# A minibinder against a metallo-beta-lactamase domain protein

The surface covered by this binder belonged to a metallo-beta-lactamase domain protein from Eubacteriales and comprised an arginine-rich helix and neighbouring, partly hydrophobic strands. All structures and binding outcomes here were predicted, not measured.

Target sequence: MEEDYGKQIQVTCWGCRGSCPAPYENRLQFGGNTSCYSVEAGNELLILDGGTGLAGLGETLARRGDVKTITILFSHLHLDHISGIPFFKPLYQPERTIHIYGGEERPGELRSSLEAVMGPPYWPVSLKDCPARLEYRSLEEGQRAVLPGGIILETMRANHPGRTLLYRITAGNKKIVYGLDCEMDSQVMEALAHFARDADLMICDAQYSPEDYPGHRGWGHSTWQDGVRLAKRCGAKKVCFSHFAWEYDDRDLLKMDRELRRIFARGFFAKERMVIPV

Starting binder, 92 residues: MPKDLTPEEIRRYASYYGPGAPDIVNAVEDAFEQAVKDKDPKAQAKALTDAEKALAERLVAEGMSEEQAEAYARESISQLRNDLIILFLSDH

Co-folded model of the target and the binder:
Amino acid sequence: MEEDYGKQIQVTCWGCRGSCPAPYENRLQFGGNTSCYSVEAGNELLILDGGTGLAGLGETLARRGDVKTITILFSHLHLDHISGIPFFKPLYQPERTIHIYGGEERPGELRSSLEAVMGPPYWPVSLKDCPARLEYRSLEEGQRAVLPGGIILETMRANHPGRTLLYRITAGNKKIVYGLDCEMDSQVMEALAHFARDADLMICDAQYSPEDYPGHRGWGHSTWQDGVRLAKRCGAKKVCFSHFAWEYDDRDLLKMDRELRRIFARGFFAKERMVIPV
Amino acid sequence: MPKDLTPEEIRRYASYYGPGAPDIVNAVEDAFEQAVKDKDPKAQAKALTDAEKALAERLVAEGMSEEQAEAYARESISQLRNDLIILFLSDH
Repeated sequence: MEEDYGKQIQVTCWGCRGSCPAPYENRLQFGGNTSCYSVEAGNELLILDGGTGLAGLGETLARRGDVKTITILFSHLHLDHISGIPFFKPLYQPERTIHIYGGEERPGELRSSLEAVMGPPYWPVSLKDCPARLEYRSLEEGQRAVLPGGIILETMRANHPGRTLLYRITAGNKKIVYGLDCEMDSQVMEALAHFARDADLMICDAQYSPEDYPGHRGWGHSTWQDGVRLAKRCGAKKVCFSHFAWEYDDRDLLKMDRELRRIFARGFFAKERMVIPV
Repeated sequence: MPKDLTPEEIRRYASYYGPGAPDIVNAVEDAFEQAVKDKDPKAQAKALTDAEKALAERLVAEGMSEEQAEAYARESISQLRNDLIILFLSDH
């Protein structure tokens, strides 16, 4: 078979740190950049959130002519999920078309919020003035949309402050669930297990250790143990834990990752630049 | 057929088989931890060499050339060695 080639769907972590960047020497094994993942499926590229990791992704994309469309899906607009946008080099290339998706509380809020953050006095170039063609699409919870390349996008509401969306991405016969940011309490667990049923890859919120979590109940984040419980209910084939609190150093995360792998072989903690074939 | 990787691609992509091969990762962690407890540097090195060989063999079975599989495994296990040192040897 020619190969077909068949590019396997690849998910890459560009940032797995939660809330605050952690650019410290003892955080470099997992990385200090905030949330950003890419999904490459055929000729299509999806970007999941635009934390500080978006800058590094943009550096690599700026040299690539083979990507037809760039689609960015924002889970929500907290700073650690949007802070990389001014540094995303494809914004400054007139040949790019970039589709921007996200939820909004009020009509037009997605566009107006992003334009407010990227422009004077916060950045000298306004987002609306960037050379790339920007196309905005608002999303509601429980929505189904078809993205470029025939990729199916579905949403659900996360248990997290603000209007936060979780994403289910179906490309070909593969299902990827982006589950940042979400506190997996008893009320959301059943809906989330249904949403992620039999996912080929699930990216899960693991902001806190189980020991630290009780002091942060209600803050909209989870432990890696919550994600294991979810994965056992939904049958996810690979589970990537992410959104680590900036206070955890590499040794803390290595200990938790090792503990996870002893009880749940399908799970692992993300590291920057980790490529996950799906 | 996977294409042979450049040296830069090897460095960038090398973390894949760590998480993509949890059996290999768990085995080297167990062997390395035991070797540290036993104060046995030869066993520490053997744990890493065994993991490198196992990963290279898996990569060849998945279609990579022997030369590229060996280079990739060497880089991947070198990165994992850094994690093992942090986890088991650098407590201060």

Each mutant was made from the best design so far, called the parent. Mutated positions always belong to the binder.

## 1. Positions 29, 79 and 82

The mutations were E to Q at position 29, Q to N at 79 and N to R at 82. In helix 2, E29 had formed salt bridges with target R258, R261 and R262. In helix 4, Q79 had no stable contact and N82 grazed target Q29.

Predicted binding improved, and this mutant became the parent. The binder's new glutamine hydrogen-bonded to target R258, and its Y16 reached target K238. These contacts did not clearly explain a gain despite lost salt bridges.

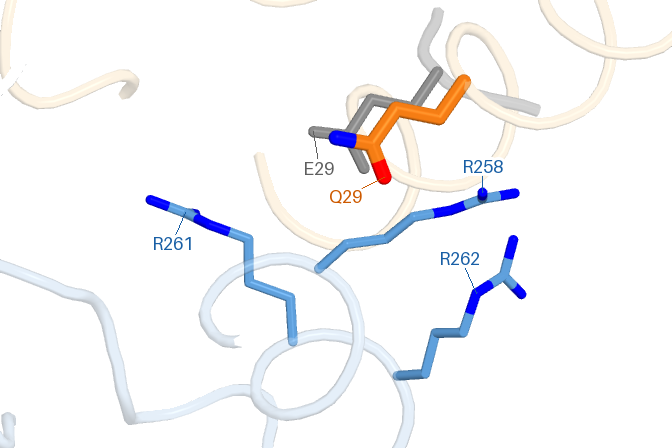
E to Q at position 29 beside target R258, R261 and R262, with the old side chain gray, the new orange and target residues blue. These views use one predicted model apiece and draw its polar contacts as dashes; the text goes by what most predictions agree on, which may be fewer bonds.

## 2. Positions 25, 29 and 90

V to I at position 25 accompanied Q to E at 29 and S to D at 90. V25 had skimmed target R261, the glutamine had engaged R258, and loop residue S90 had brushed R251.

The complex showed improved predicted binding and became the parent. E29 recovered its salt bridges, while binder I25, P22 and N26 settled against target R261. Charge pairing and fuller packing around that arginine may both have helped.

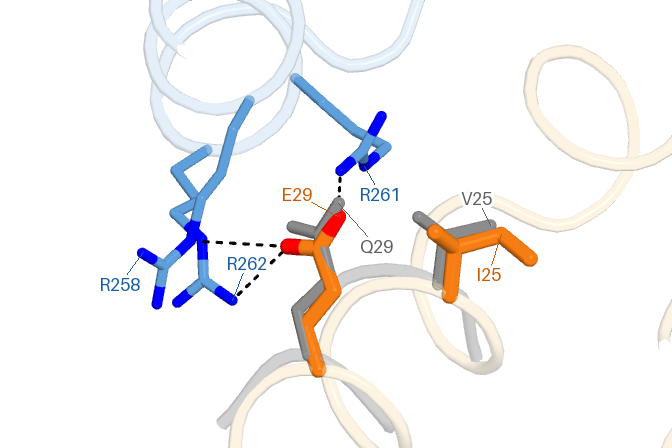
Q to E at position 29 and V to I at 25, with target R258, R261 and R262.

## 3. Positions 83, 88 and 90

This mutant combined D to K at position 83, F to Y at 88 and D to S at 90. D83 had hydrogen-bonded to target Q29, touched L254 and paired with K271. F88 had rested against target R258, and D90 had grazed R251.

The combination was predicted to be strongly destabilizing, and the parent stayed. No reliable pose emerged. A lysine facing target K271 could have turned attraction into repulsion, although it was not tested alone.

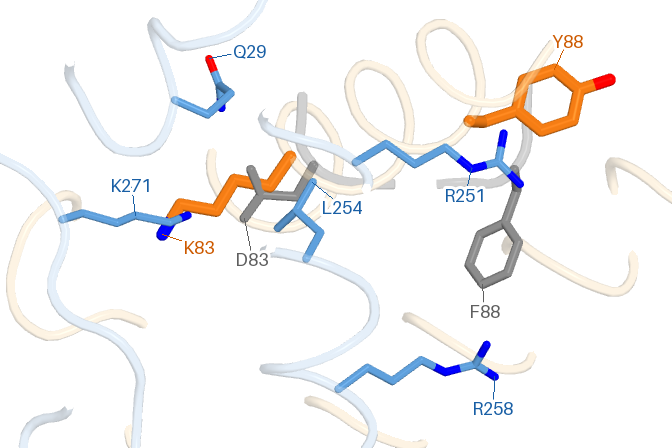
D to K at position 83 and F to Y at 88, overlaid on the parent's pose near target L254, R258 and K271.

## 4. Positions 1 and 80

The changes were M to R at position 1 and L to V at 80. The terminal methionine had just reached target D4, while L80 had no lasting contact.

The mutant was predicted to bind better than its parent and replaced it. Neither new residue held the target steadily, so the contacts left the gain unexplained.

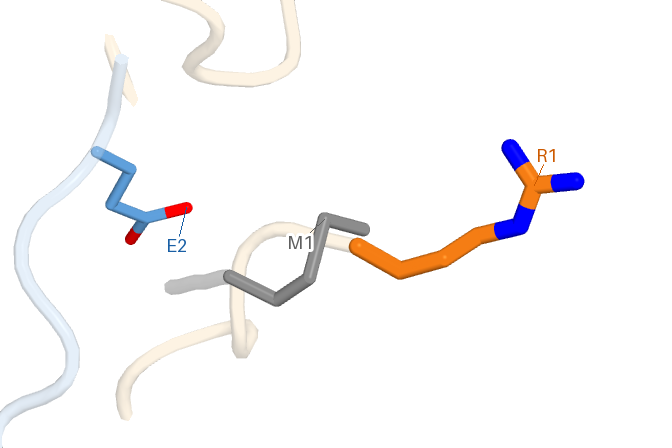
M to R at position 1, with target E2.

## 5. Positions 29, 30 and 83

E to D at position 29 came with D to A at 30 and D to V at 83. The original acids had paired with the target's arginines and K271, with D30 bridging to R262.

The predicted effect was much weaker binding, so the parent remained. The pose shifted, the shorter D29 missed target R262, A30 lost its contact, and V83 kept only L254. Losing several charge pairs together probably loosened the interface.

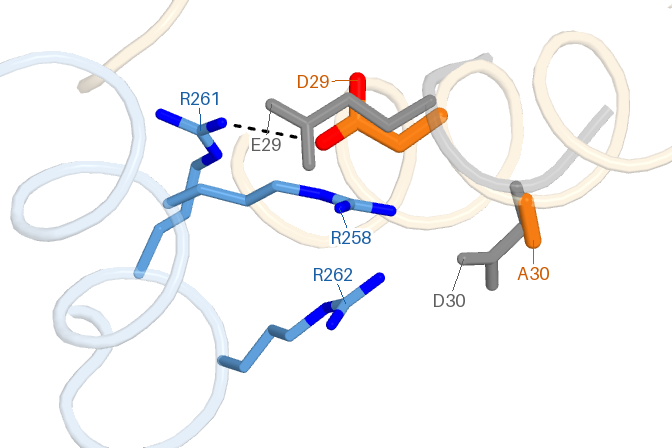
E to D at position 29 and D to A at 30, with target R258, R261 and R262.

## 6. Positions 15 and 92

The mutations were S to L at position 15 and H to R at 92. S15, in helix 1, had touched target M274 and hydrogen-bonded to the V275 backbone. The terminal H92 had lain against target R251.

Predicted binding was essentially unchanged, and the parent was retained. Leucine kept M274 but lacked the hydrogen-bonding hydroxyl, and R92 only brushed R251. Neither original interaction appeared essential.

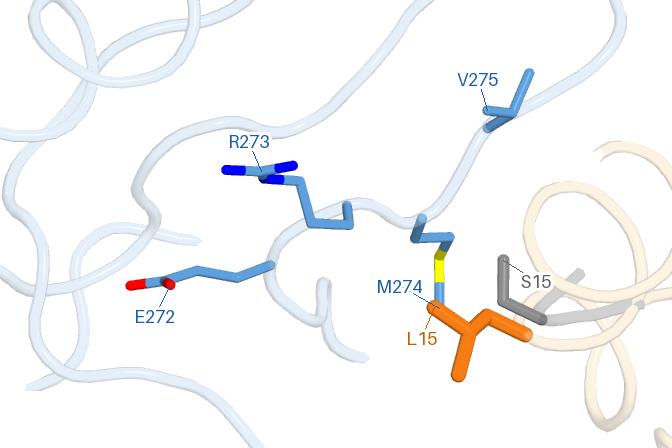
S to L at position 15, with target E272 through V275.

## 7. Positions 15 and 19

S to L at position 15 was now paired with P to V at 19. S15 had met target M274 and V275, and P19 had leaned on F268.

The complex showed about the same predicted binding, leaving the parent in place. L15 touched target R273 and M274, V19 kept F268, and binder R12 gained a backbone hydrogen bond with V275. Valine plausibly supplied nonpolar surface much as proline had.

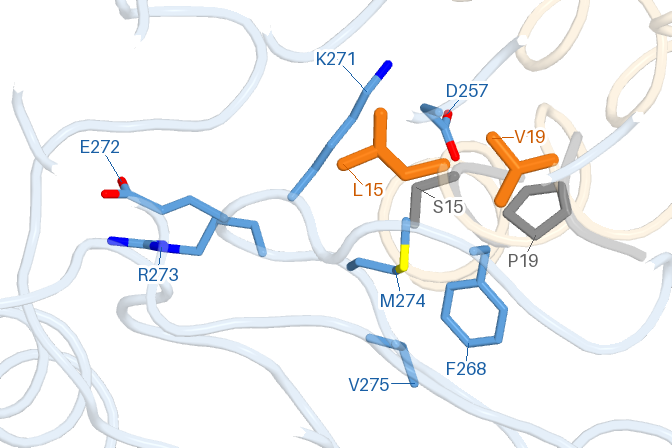
S to L at position 15 and P to V at 19, with target F268, R273, M274 and V275.

## 8. Positions 22, 63 and 88

This mutant carried P to D at position 22, G to S at 63 and F to Y at 88. P22 had rested on target R261 and F88 on R258, while loop residue G63 had no steady partner.

The set was predicted to destabilize binding and was dropped. D22 formed a salt bridge with target R261, but binder I25 and N26 lost their packing and hydrogen bond there, respectively, and Y88 disengaged. The new charge pair may not have repaid those losses.

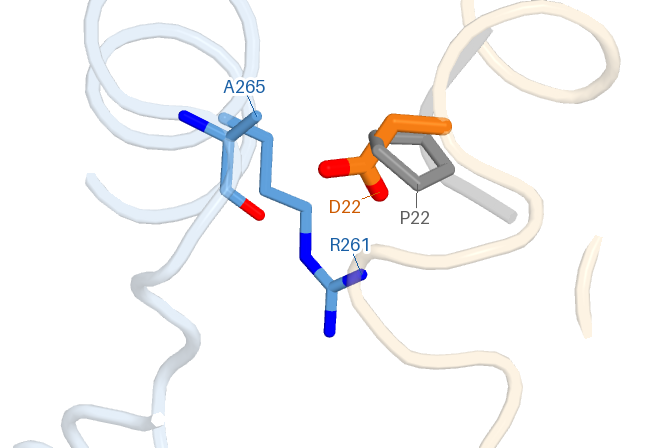
P to D at position 22, with target R261 and A265.

## 9. Positions 72 and 92

Y to F at position 72 joined H to R at 92. Y72, in helix 4, had grazed target Y5, and H92 had contacted R251.

The prediction was roughly equivalent to that for the parent, which stayed. F72 still skimmed Y5, and R92 lightly touched target D249 and R251. Both positions seemed peripheral.

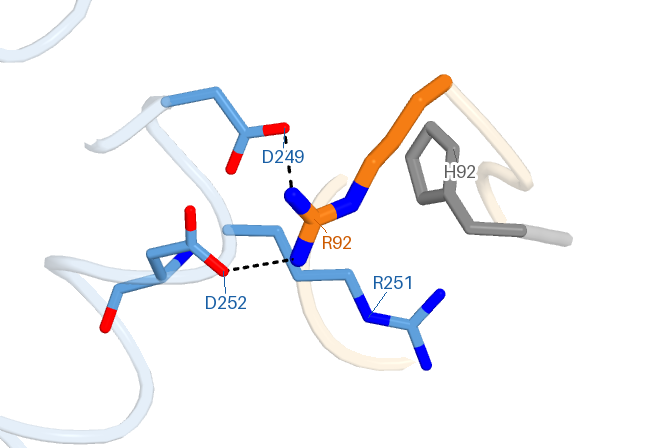
H to R at position 92 near target D249, R251 and D252, with the parent overlaid on the mutant's pose.

## 10. Positions 13, 82 and 83

The changes were Y to R at position 13, R to Y at 82 and D to G at 83. Y13 had spanned target Y5, Q10 and V275, hydrogen-bonding to Q10. R82 had brushed target Q29, and D83 had engaged Q29, L254 and K271.

Binding was expected to weaken, and the parent was kept. R13 retained only V275, and G83 lost the polar interactions. Removing either the ring or the carboxylate could have been costly.

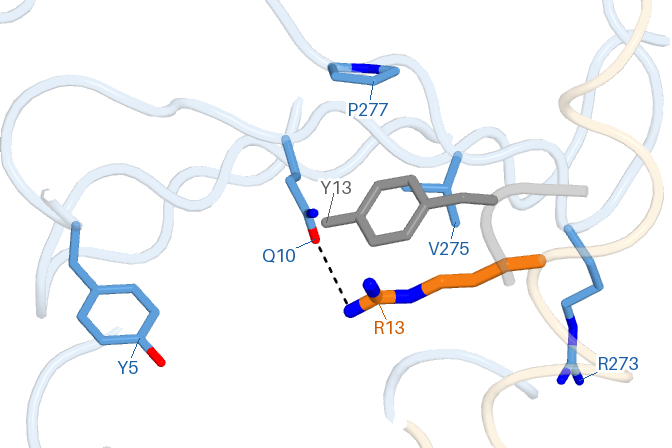
Y to R at position 13, with target Y5, Q10 and V275.

## 11. Positions 62 and 64

E to P at position 62 accompanied M to Y at 64. E62, in helix 3, had touched target M1, while loop residue M64 had no stable contact.

Predicted binding weakened greatly, and the parent stood. The pose moved, and neither new residue engaged the target. Proline lacks a backbone amide hydrogen and may have disturbed the helix.

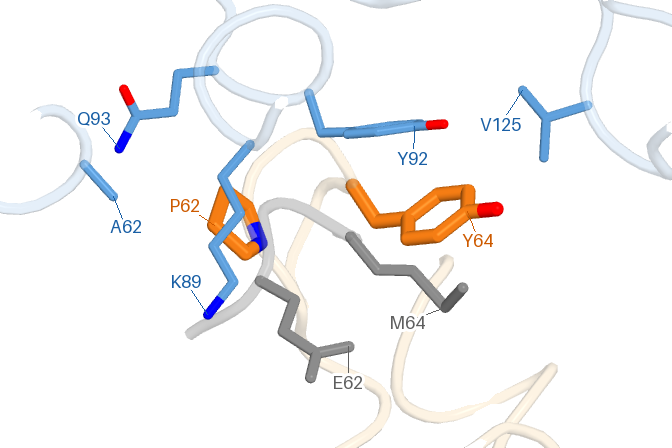
E to P at position 62 and M to Y at 64, with target K89, Y92 and Q93 and the parent overlaid on the mutant's pose.

## 12. Positions 62 and 82

E to P at position 62 was combined with R to Q at 82. The old residues had touched target M1 and, faintly, Q29, respectively.

The complex showed severely impaired predicted binding, so the parent remained. No placement was convincing. The shared proline became the likelier cause in both mutants, though it was never isolated.

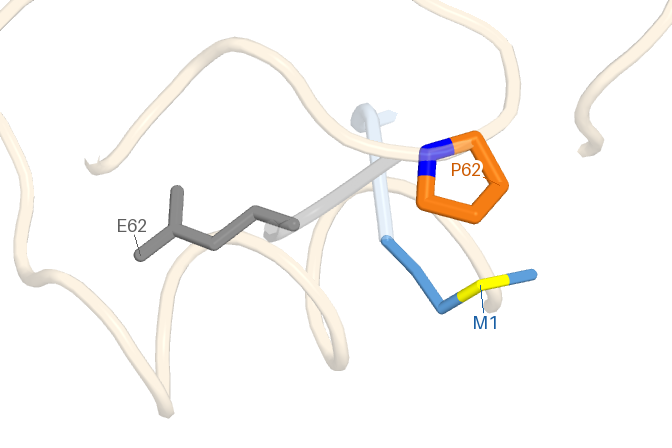
E to P at position 62, overlaid on the parent's pose beside target M1.

## 13. Positions 16 and 17

In helix 1, the mutations were Y to E at position 16 and Y to F at 17. Y16 had nestled among target K238, F268, I276 and P277, whereas Y17 had no persistent contact.

The pair was predicted to be destabilizing and was not kept. E16 reached only target V275 and P277, and F17 remained unengaged. A smaller, charged residue probably suited this largely nonpolar patch poorly.

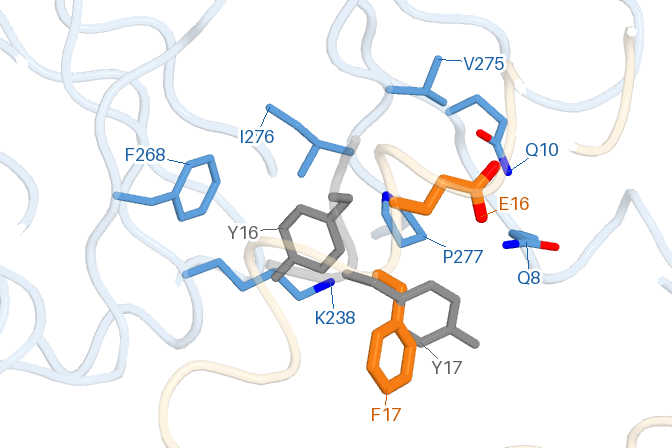
Y to E at position 16 and Y to F at 17, with target K238, F268, I276 and P277.

## 14. Positions 30 and 88

D to Q at position 30 came with F to Y at 88. D30 had paired with target R262, and F88 had lain against R258.

The mutant was predicted to bind far worse than the parent, which stayed. Q30 only grazed R262, while Y88 added a hydrogen bond to R258. The lost charge was a plausible cause, but this tyrosine had also appeared in other mutants predicted to bind worse.

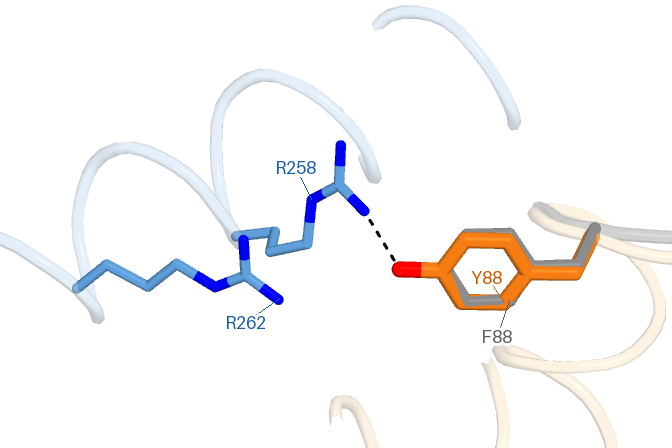
F to Y at position 88, with target R258 and R262.

## 15. Positions 29 and 30

The changes were E to W at position 29 and D to E at 30. E29 had bridged target R258, R261 and R262, and D30 had bridged R262.

The computed effect was weaker binding, and the parent was retained. W29 touched only R258, while E30 paired with R258 and R262. Since neutral glutamine had been tolerated at 29, bulk may have mattered more than charge.

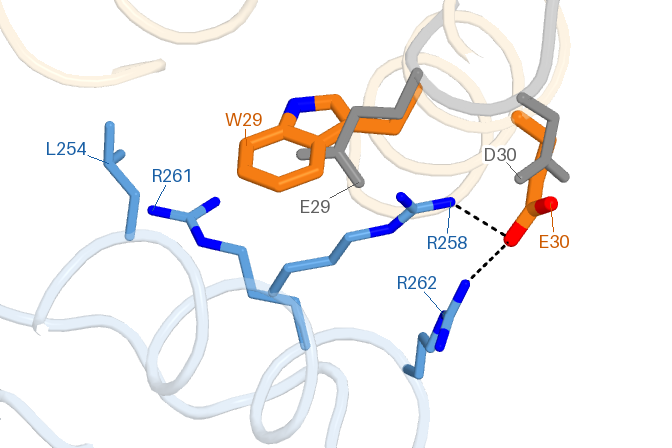
E to W at position 29 and D to E at 30, with target R258, R261 and R262.

## What the target favored

Mutant 4 was the best design, with a confidently modelled interface and far better predicted binding than the start. It carried R1, I25, N79, V80, R82 and D90.

Final binder: RPKDLTPEEIRRYASYYGPGAPDIINAVEDAFEQAVKDKDPKAQAKALTDAEKALAERLVAEGMSEEQAEAYARESISNVRRDLIILFLDDH

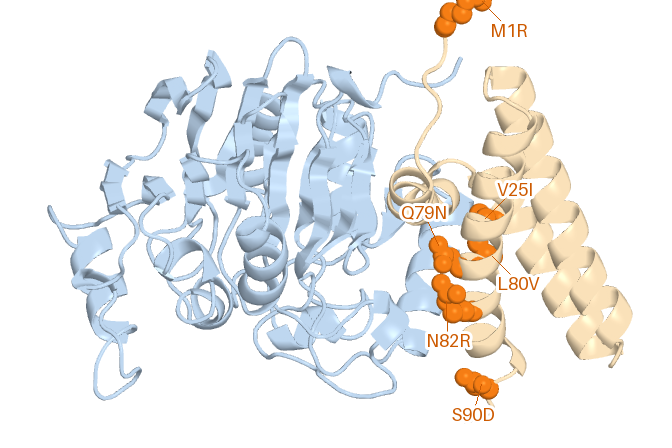
The final complex, with the target pale blue, the binder pale orange and side chains differing from the start as orange spheres.

The predictions favored acids at binder positions 29, 30 and 33 facing the target's arginines, though glutamine could serve at 29, and aspartate at 83 facing K271. They also favored tyrosines at 13 and 16 over the target's strands, and nonpolar P22, I25, I86, L87 and F88 against its helix. Positions 15, 19, 72 and 92 tolerated the substitutions tried.

Because mutations came in groups, individual blame remained tentative. The predictions argued against removing the acid at 30 or 83, charging 13, 16 or 22, and placing tryptophan at 29, proline at 62 or tyrosine at 88.